The target was D-alanine--poly(phosphoribitol) ligase subunit 2, a bacterial protein with the sequence: MTQLDRTYSQISEFVSRAFPLAKQREIGPDDSLFDNGIIDSMGTLEVIQFLEDEFGIEVSDEEMVDDHFESINRIARLVNSKLPDGLRDGQ

The starting binder was a nanobody of 115 residues: QVQLQESGGGLVQAGGSLRLSCAASGSAISLYAVTWYRQAPGKQREWVATMFPSGTTDYASSVEGRFTLSRDNAKNTVYLQMNSLKPEDTAVYYCNLKRRGTSYWGQGTQVTVSS

In silico complex, binder last:
Amino acid sequence: MTQLDRTYSQISEFVSRAFPLAKQREIGPDDSLFDNGIIDSMGTLEVIQFLEDEFGIEVSDEEMVDDHFESINRIARLVNSKLPDGLRDGQ
Amino acid sequence: QVQLQESGGGLVQAGGSLRLSCAASGSAISLYAVTWYRQAPGKQREWVATMFPSGTTDYASSVEGRFTLSRDNAKNTVYLQMNSLKPEDTAVYYCNLKRRGTSYWGQGTQVTVSS
């Protein structure tokens, strides 16, 4: 299991817990969270708070654009890019 | 200001065990992603394991099944239990605390595993 896979799992668990519709609609790794009505602008802030608290990262204003938060995979890639080298899926 | 101290390193024979401690002051350690790194002479620093604030843990494949993280919030300390030690585990081990983009590093503790 790669580091990106583990990061994905942690985010997926949070999304399912915080936004129950994600589980109900069986949202997959690349499914749009916005188009499926799972999150909105306020939901995005909720996801950011979780990422900053859990992973110890900082999400900048530029990174808050919707394309980083479009799907669970995109969120996981953003987080992975901010983790220490040993935790990155950089191969 | 957060300060941290690693301890518990030493010389041990292959197959032996050590427990490293990362003790924090100035803030609750449970607020931080706590990561152990190690660095052998002439090599790049290597990620070993991370405990996230939630208590979720993640391990490098080279140590998975042998090393175990735990946290004692009352002592404000994260532990790395290292079992079945191998000579290739010989390194200086560093603890890193990370929160909201800010990292704090310890001075490191030497682990030496003899064959």

The site combined helical target residues (R6, Q10 and E52 to F55) with loop residues (G56 to E58, P84 and G86 to Q91). Numbering runs sequentially along each chain and follows no antibody scheme. All structures and outcomes here are computational predictions, and none was measured. Each design was made from, and compared with, the parent sequence, meaning the best one up to that point.

## Design 1: T50V and R99A

T50V removed a hydroxyl from CDR2, and R99A removed a positive charge from CDR3. Neither original residue had known partners, because the starting nanobody could not be placed reliably on the target. The design ranked worse and was set aside. It had no dependable placement either, so no contacts explained the difference.

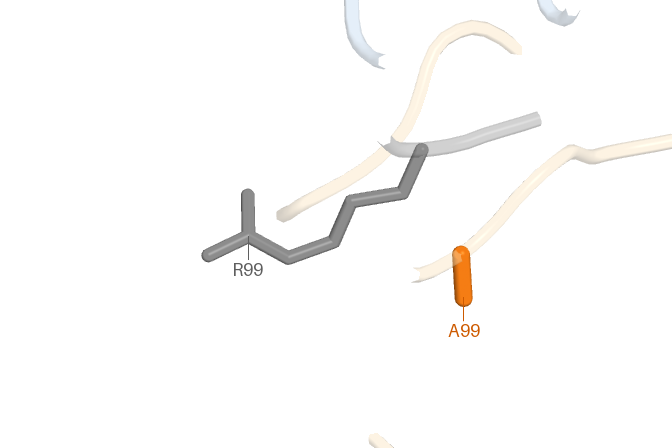
R99A is shown with no target residue near enough to draw; close-ups show old side chains in gray, new ones in orange and target residues in blue. Only one of the repeated predictions is pictured each time, with dashes for its possible hydrogen bonds; the description keeps to bonds found in a majority of the models.

## Design 2: A33P, P53G and G101N

The same unplaced parent received A33P in CDR1, P53G in CDR2 and G101N in CDR3. This combination ranked better and became the parent sequence. A defined complex appeared, with P33 resting against target E54, F55 and G56. The G53 backbone hydrogen-bonded to target E54, and N101 made a main-chain hydrogen bond with target G56. Stiffening one loop while freeing another may have helped, although the substitutions could not be credited separately here.

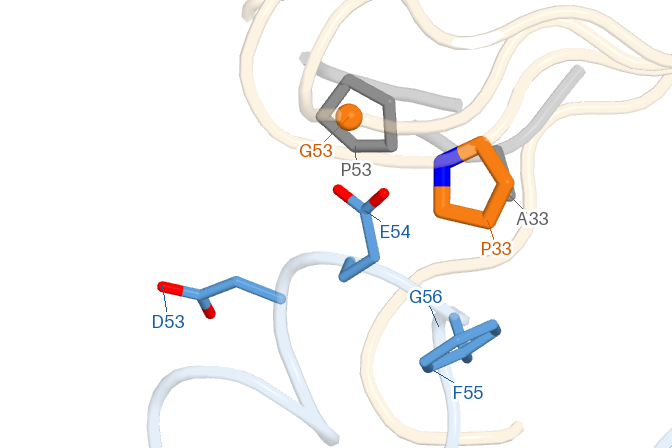
A33P and P53G are shown with target D53, E54, F55 and G56.

## Design 3: T50F

T50F put an aromatic ring in CDR2, where threonine had only grazed target L87. The result ranked far worse, and the binder lost its defined placement. There was probably too little room for the ring, so T50 stayed.

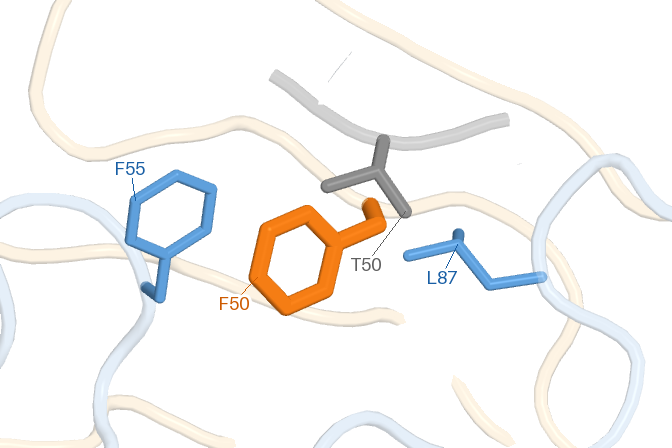
T50F is shown with target F55 and L87.

## Design 4: N101T

N101T altered the CDR3 residue whose backbone bonded to that of target G56. It ranked far worse, leaving no reliable complex, and was dropped. Threonine branches close to the main chain and may have resisted the loop shape that this bond required.

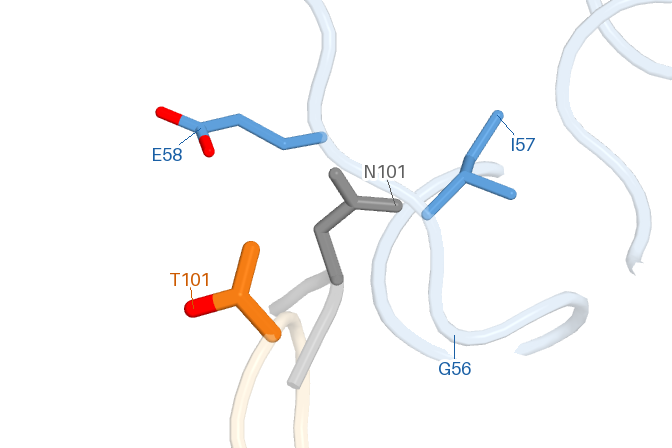
N101T is shown with target G56, I57 and E58.

## Design 5: F52S

In CDR2, F52 lay against target E54 and F55, and F52S exchanged its ring for a small polar group. The design ranked far worse and could no longer be positioned with confidence. Serine presumably covered too little of that surface, and F52 was retained.

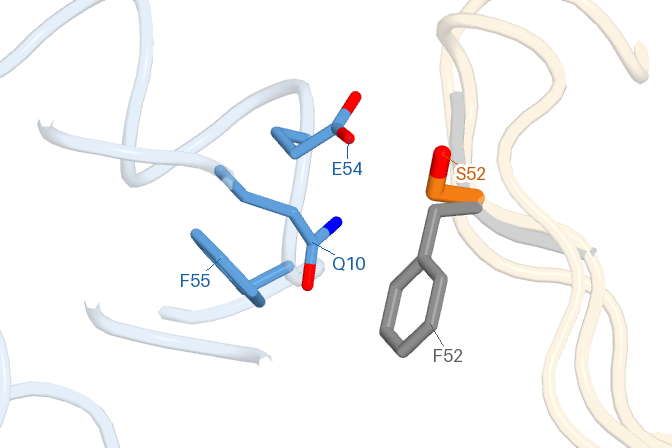
F52S is shown with target Q10, E54 and F55.

## Design 6: L31S

L31S shortened a CDR1 side chain that only brushed target D53. Ranking better, this design became the parent sequence. S31 made the same marginal contact, so the interface did not explain the gain. A small polar residue may simply have suited an exposed position.

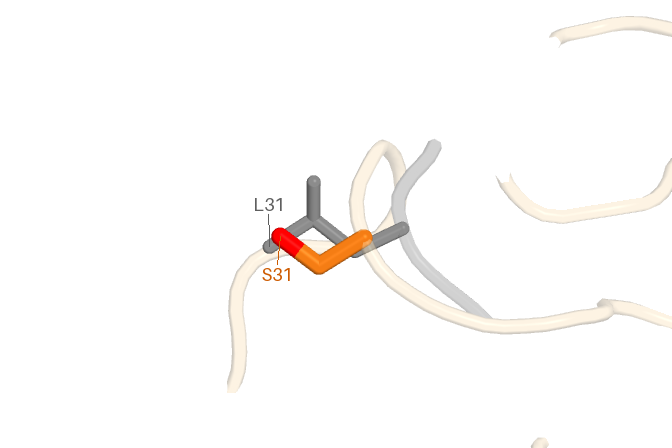
L31S is shown with no target residue near enough to draw.

## Design 7: P33A

P33A restored the original alanine where proline met target E54, F55 and G56. The reversion ranked far worse and left the placement uncertain, so proline stayed. This isolated P33 as an important part of design 2, probably because its ring both supplied contact surface and restrained CDR1.

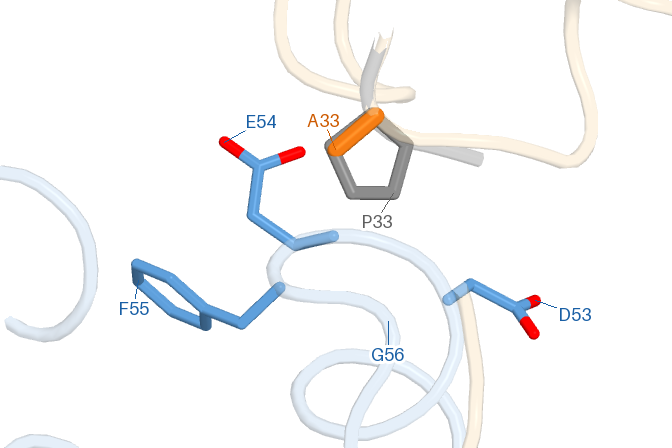
P33A is shown with target D53, E54, F55 and G56.

## Design 8: T35V

T35, at the end of CDR1, lightly touched target L87, and T35V replaced its hydroxyl with a methyl group. This design ranked worse and was not kept. Valine touched L87 just as lightly. Binder K98 traded contact with target G56 for L87, while binder G53 gained a main-chain bond with target E54. These mixed changes gave no clear reason for the decline.

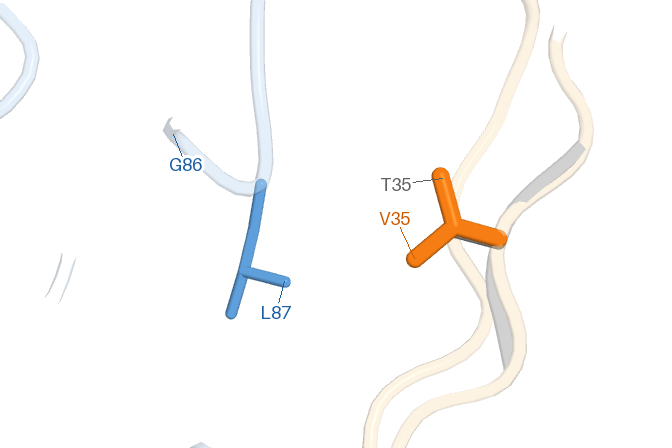
T35V is shown with target G86 and L87.

## Design 9: K98L and N101G

K98L and N101G both fell in CDR3. K98 had contacted target G56 and hydrogen-bonded to the backbone of target K82, while N101 had bonded to the G56 backbone. The pair ranked far better and was carried forward.

L98 lay against target G56 and P84, and G101 preserved the main-chain bond, which evidently needed no side chain. Elsewhere, binder W47 reached target Q91, and binder G53 and S61 formed main-chain bonds with target E54 and G90, respectively. Leucine plausibly suited the nonpolar proline, and glycine may have eased the loop's turn, but their contributions were not separated.

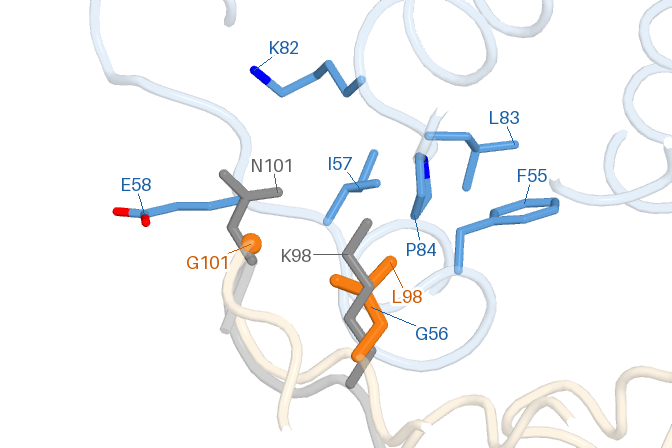
K98L and N101G are shown with target F55 to E58 and K82 to P84.

## Design 10: Y32N

Y32N replaced a CDR1 tyrosine that leaned on target D53. It ranked better and supplied the next parent sequence. N32 formed a main-chain hydrogen bond with D53. Binder T56 also reached target Q10, and binder R100 met target E58 in a salt bridge. The smaller residue may have let the loops settle closer to this acidic stretch.

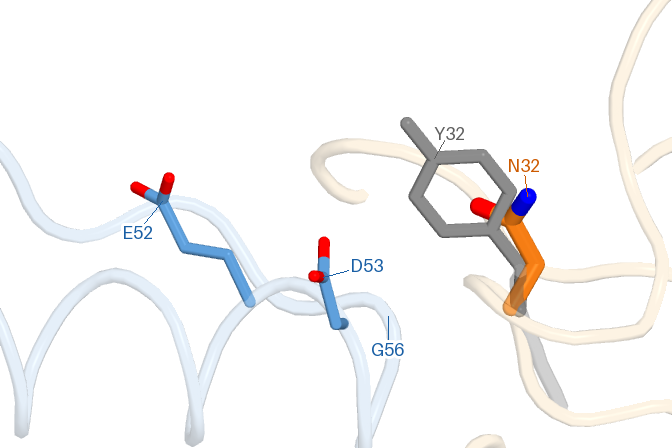
Y32N is shown with target E52, D53 and G56.

## Design 11: F52D

By now binder F52 contacted target Q10, E54, F55 and R88, and F52D put a short acid in its place. The design ranked far worse, with no trustworthy placement, and was discarded. Aspartate probably lost the ring's packing while bringing like charge close to target E54.

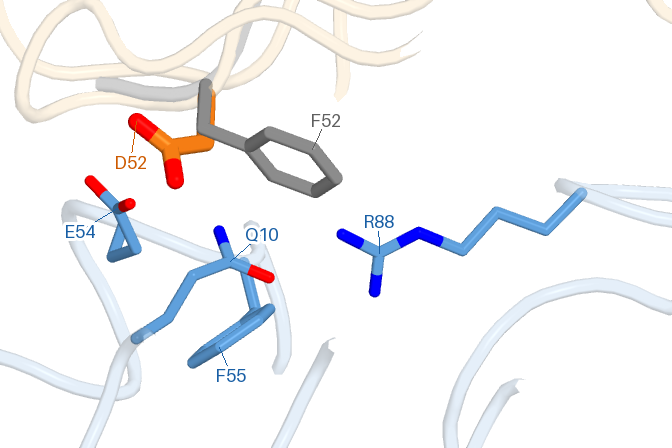
F52D is shown with target Q10, E54, F55 and R88.

## Design 12: D58I

D58I removed a CDR2 carboxylate that formed salt bridges with target R6 and R88 and a hydrogen bond with target Q91. This ranked worse, so D58 stayed. Isoleucine kept only the packing against R6, and binder W47, F52 and S61 lost contacts with target Q91, R88 and G90, respectively. Binder W47 gained target G86, and binder R100 paired with target E52, but these apparently did not make up for the charged network.

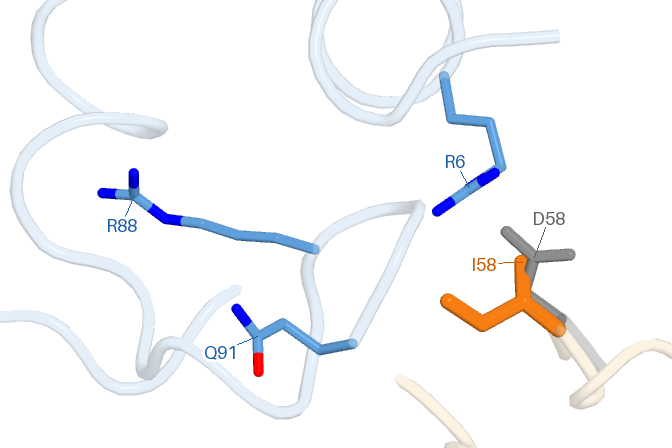
D58I is shown with target R6, R88 and Q91.

## Design 13: P33V

P33V exchanged the proline against target E54, F55 and G56 for an open side chain of similar size. Valine ranked worse and was not adopted. It touched only F55, and the binder's N32 bond to target D53 disappeared, as did T56 packing against target Q10 and R100 packing against target E58. Nonpolar bulk alone seemed unable to reproduce proline's fit.

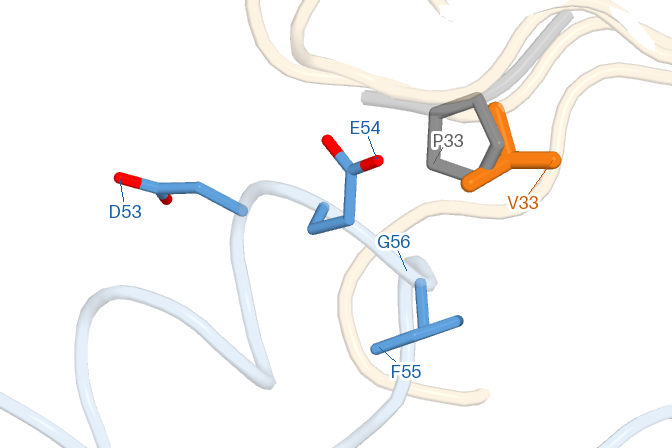
P33V is shown with target D53, E54, F55 and G56.

## Design 14: S31L, P33V and G53A

This design combined S31L, P33V and G53A. S31 had skimmed target E52 and D53, P33 had covered target E54 to G56, and the G53 backbone had bonded to target E54. Together they ranked worse, and the parent stood. L31 found no stable partner, while A53 kept a main-chain bond to E54 and packed against it. V33 again touched only target F55, and the wider losses matched design 13, suggesting that P33V caused them.

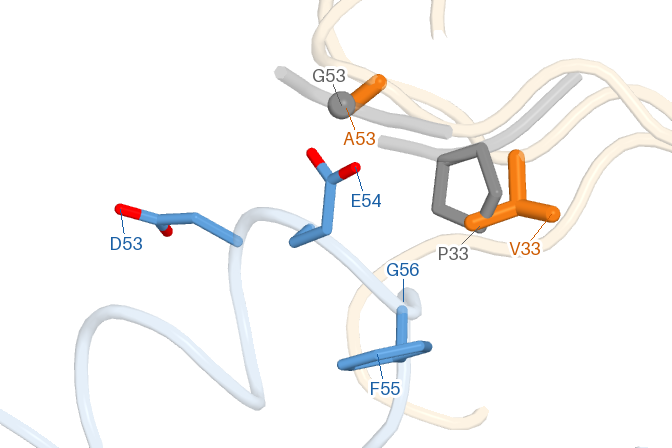
P33V and G53A are shown with target D53, E54, F55 and G56.

## Design 15: S31I and F52V

S31I enlarged the residue at the edge of target E52 and D53, while F52V shrank the one spanning target Q10, E54, F55 and R88. The design ranked far worse and was dropped. I31 grazed D53, and V52 reached only E54 and F55. Binder W47 and Y59 gained contacts with target R6, but binder N32, P33 and W47 lost target D53, E54 and R88, respectively. The missing ring was the likelier cause, though it was not isolated.

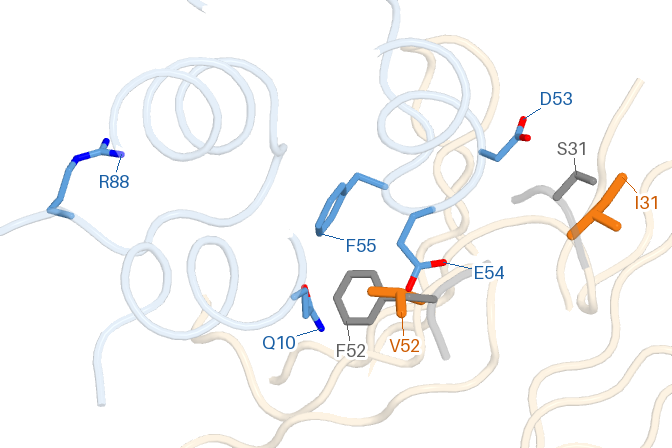
F52V and S31I are shown with target Q10, D53, E54, F55 and R88.

## Design 16: T50I and F52E

T50I added bulk where threonine just reached target L87, and F52E placed an acid at the ring's position among target Q10, E54, F55 and R88. Ranking far worse, the pair gave no credible complex and was not kept. Crowding at binder position 50, or lost packing and charge repulsion at 52, could have been responsible.

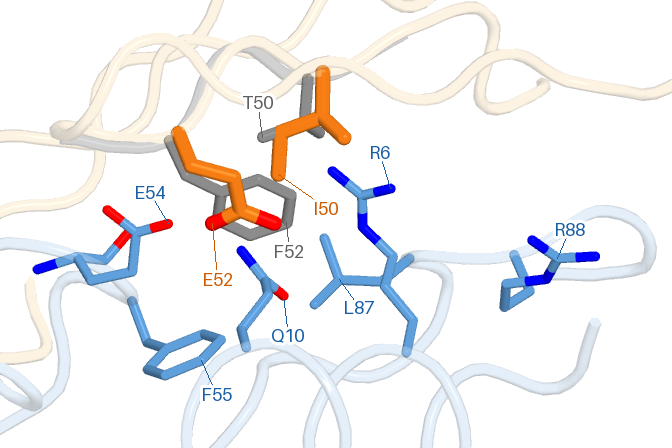
F52E and T50I are shown with target R6, Q10, E54, F55, L87 and R88.

## Design 17: S31A, F52M and D58T

S31A trimmed a residue bordering target E52 and D53. F52M replaced the ring against target Q10, E54, F55 and R88, and D58T removed the acid engaging target R6, R88 and Q91. The combination ranked far worse and was set aside. A31 brushed D53, M52 retained only E54 and F55, and T58 merely lay against R6. The gains of design 12 recurred alongside the wider losses of design 15. Giving up both ring and charge probably cost too much.

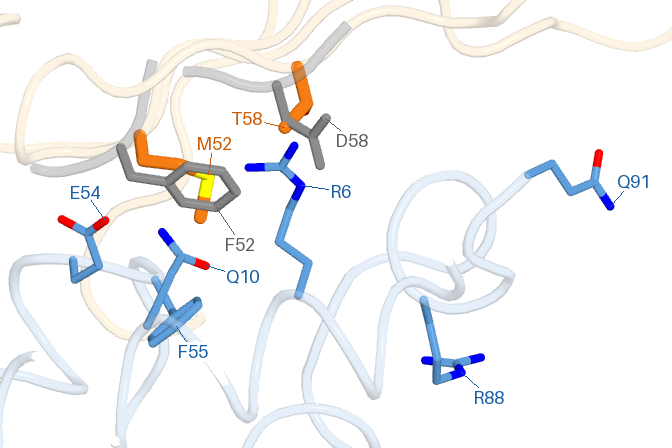
F52M and D58T are shown with target R6, Q10, E54, F55, R88 and Q91.

## Design 18: P33R

P33R introduced a long, positive side chain where proline fitted against target E54, F55 and G56. It ranked far worse, without a settled placement, and proline remained. Despite the nearby acids, this spot appeared to need a compact shape more than an opposite charge.

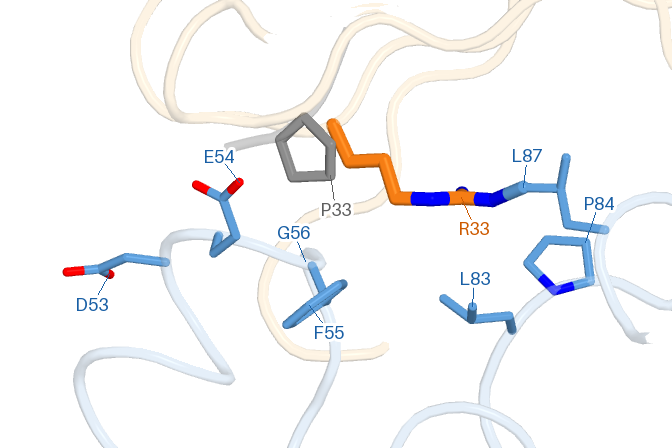
P33R is shown with target D53 to G56, L83, P84 and L87.

## Design 19: P33R, F52W and G101D

P33R was joined by F52W and G101D. These altered the proline against target E54 to G56, the ring spanning target Q10, E54, F55 and R88, and the glycine bonded to target G56. The design ranked far worse and could not be placed reliably. Because P33R alone had done the same, little could be inferred about the other substitutions.

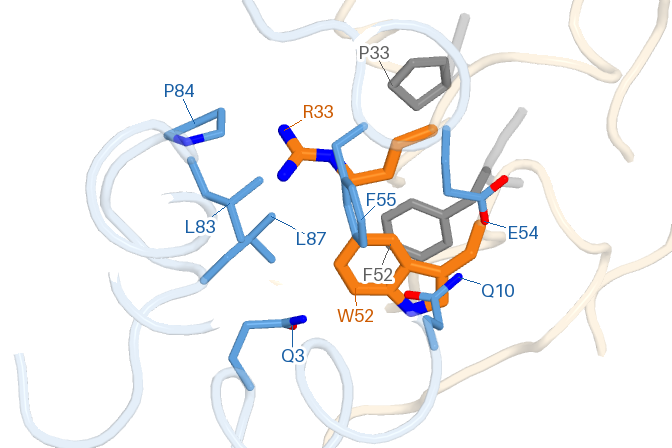
F52W and P33R are shown with target Q3, Q10, E54, F55, L83, P84 and L87.

## What the predictions favored

Design 10 was the best overall. It ranked far better than the start and had a confidently predicted interface. It carried L31S, Y32N, A33P, P53G and K98L, with position 101 back at glycine: QVQLQESGGGLVQAGGSLRLSCAASGSAISSNPVTWYRQAPGKQREWVATMFGSGTTDYASSVEGRFTLSRDNAKNTVYLQMNSLKPEDTAVYYCNLLRRGTSYWGQGTQVTVSS

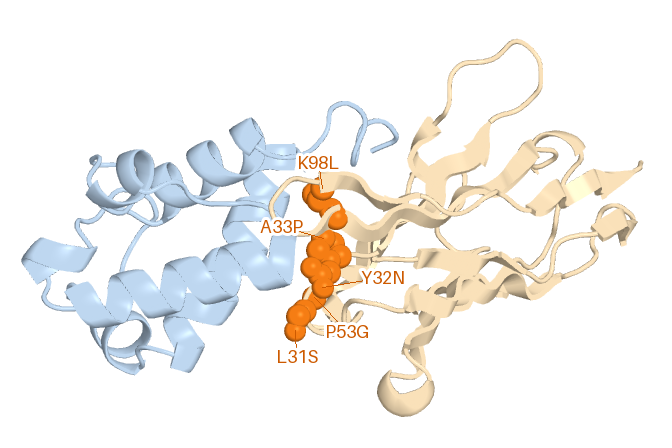
The final complex is shown with the target in pale blue, the binder in pale orange and side chains that differ from the start as orange spheres.

The predictions favored a binder that fitted closely around target D53 to G56. Binder P33 and F52 carried the packing, calling for a compact, rigid ring at 33 and an aromatic one at 52. Binder N32, G53, R100 and G101 added main-chain hydrogen bonds along this stretch, and binder S54 also bonded to target E54. A small polar residue suited position 31, and leucine at 98, introduced together with G101, met target P84.

Around that core, the preferred charges were complementary, with binder D58 facing target R6 and R88, and binder R100 facing target E58. Framework residues W47, A60 and S61 engaged the target's tail between L87 and Q91, though they were never varied. The predictions argued against replacing P33 or F52, neutralizing D58, placing a bulky ring at 50, putting valine at 35 or putting threonine at 101.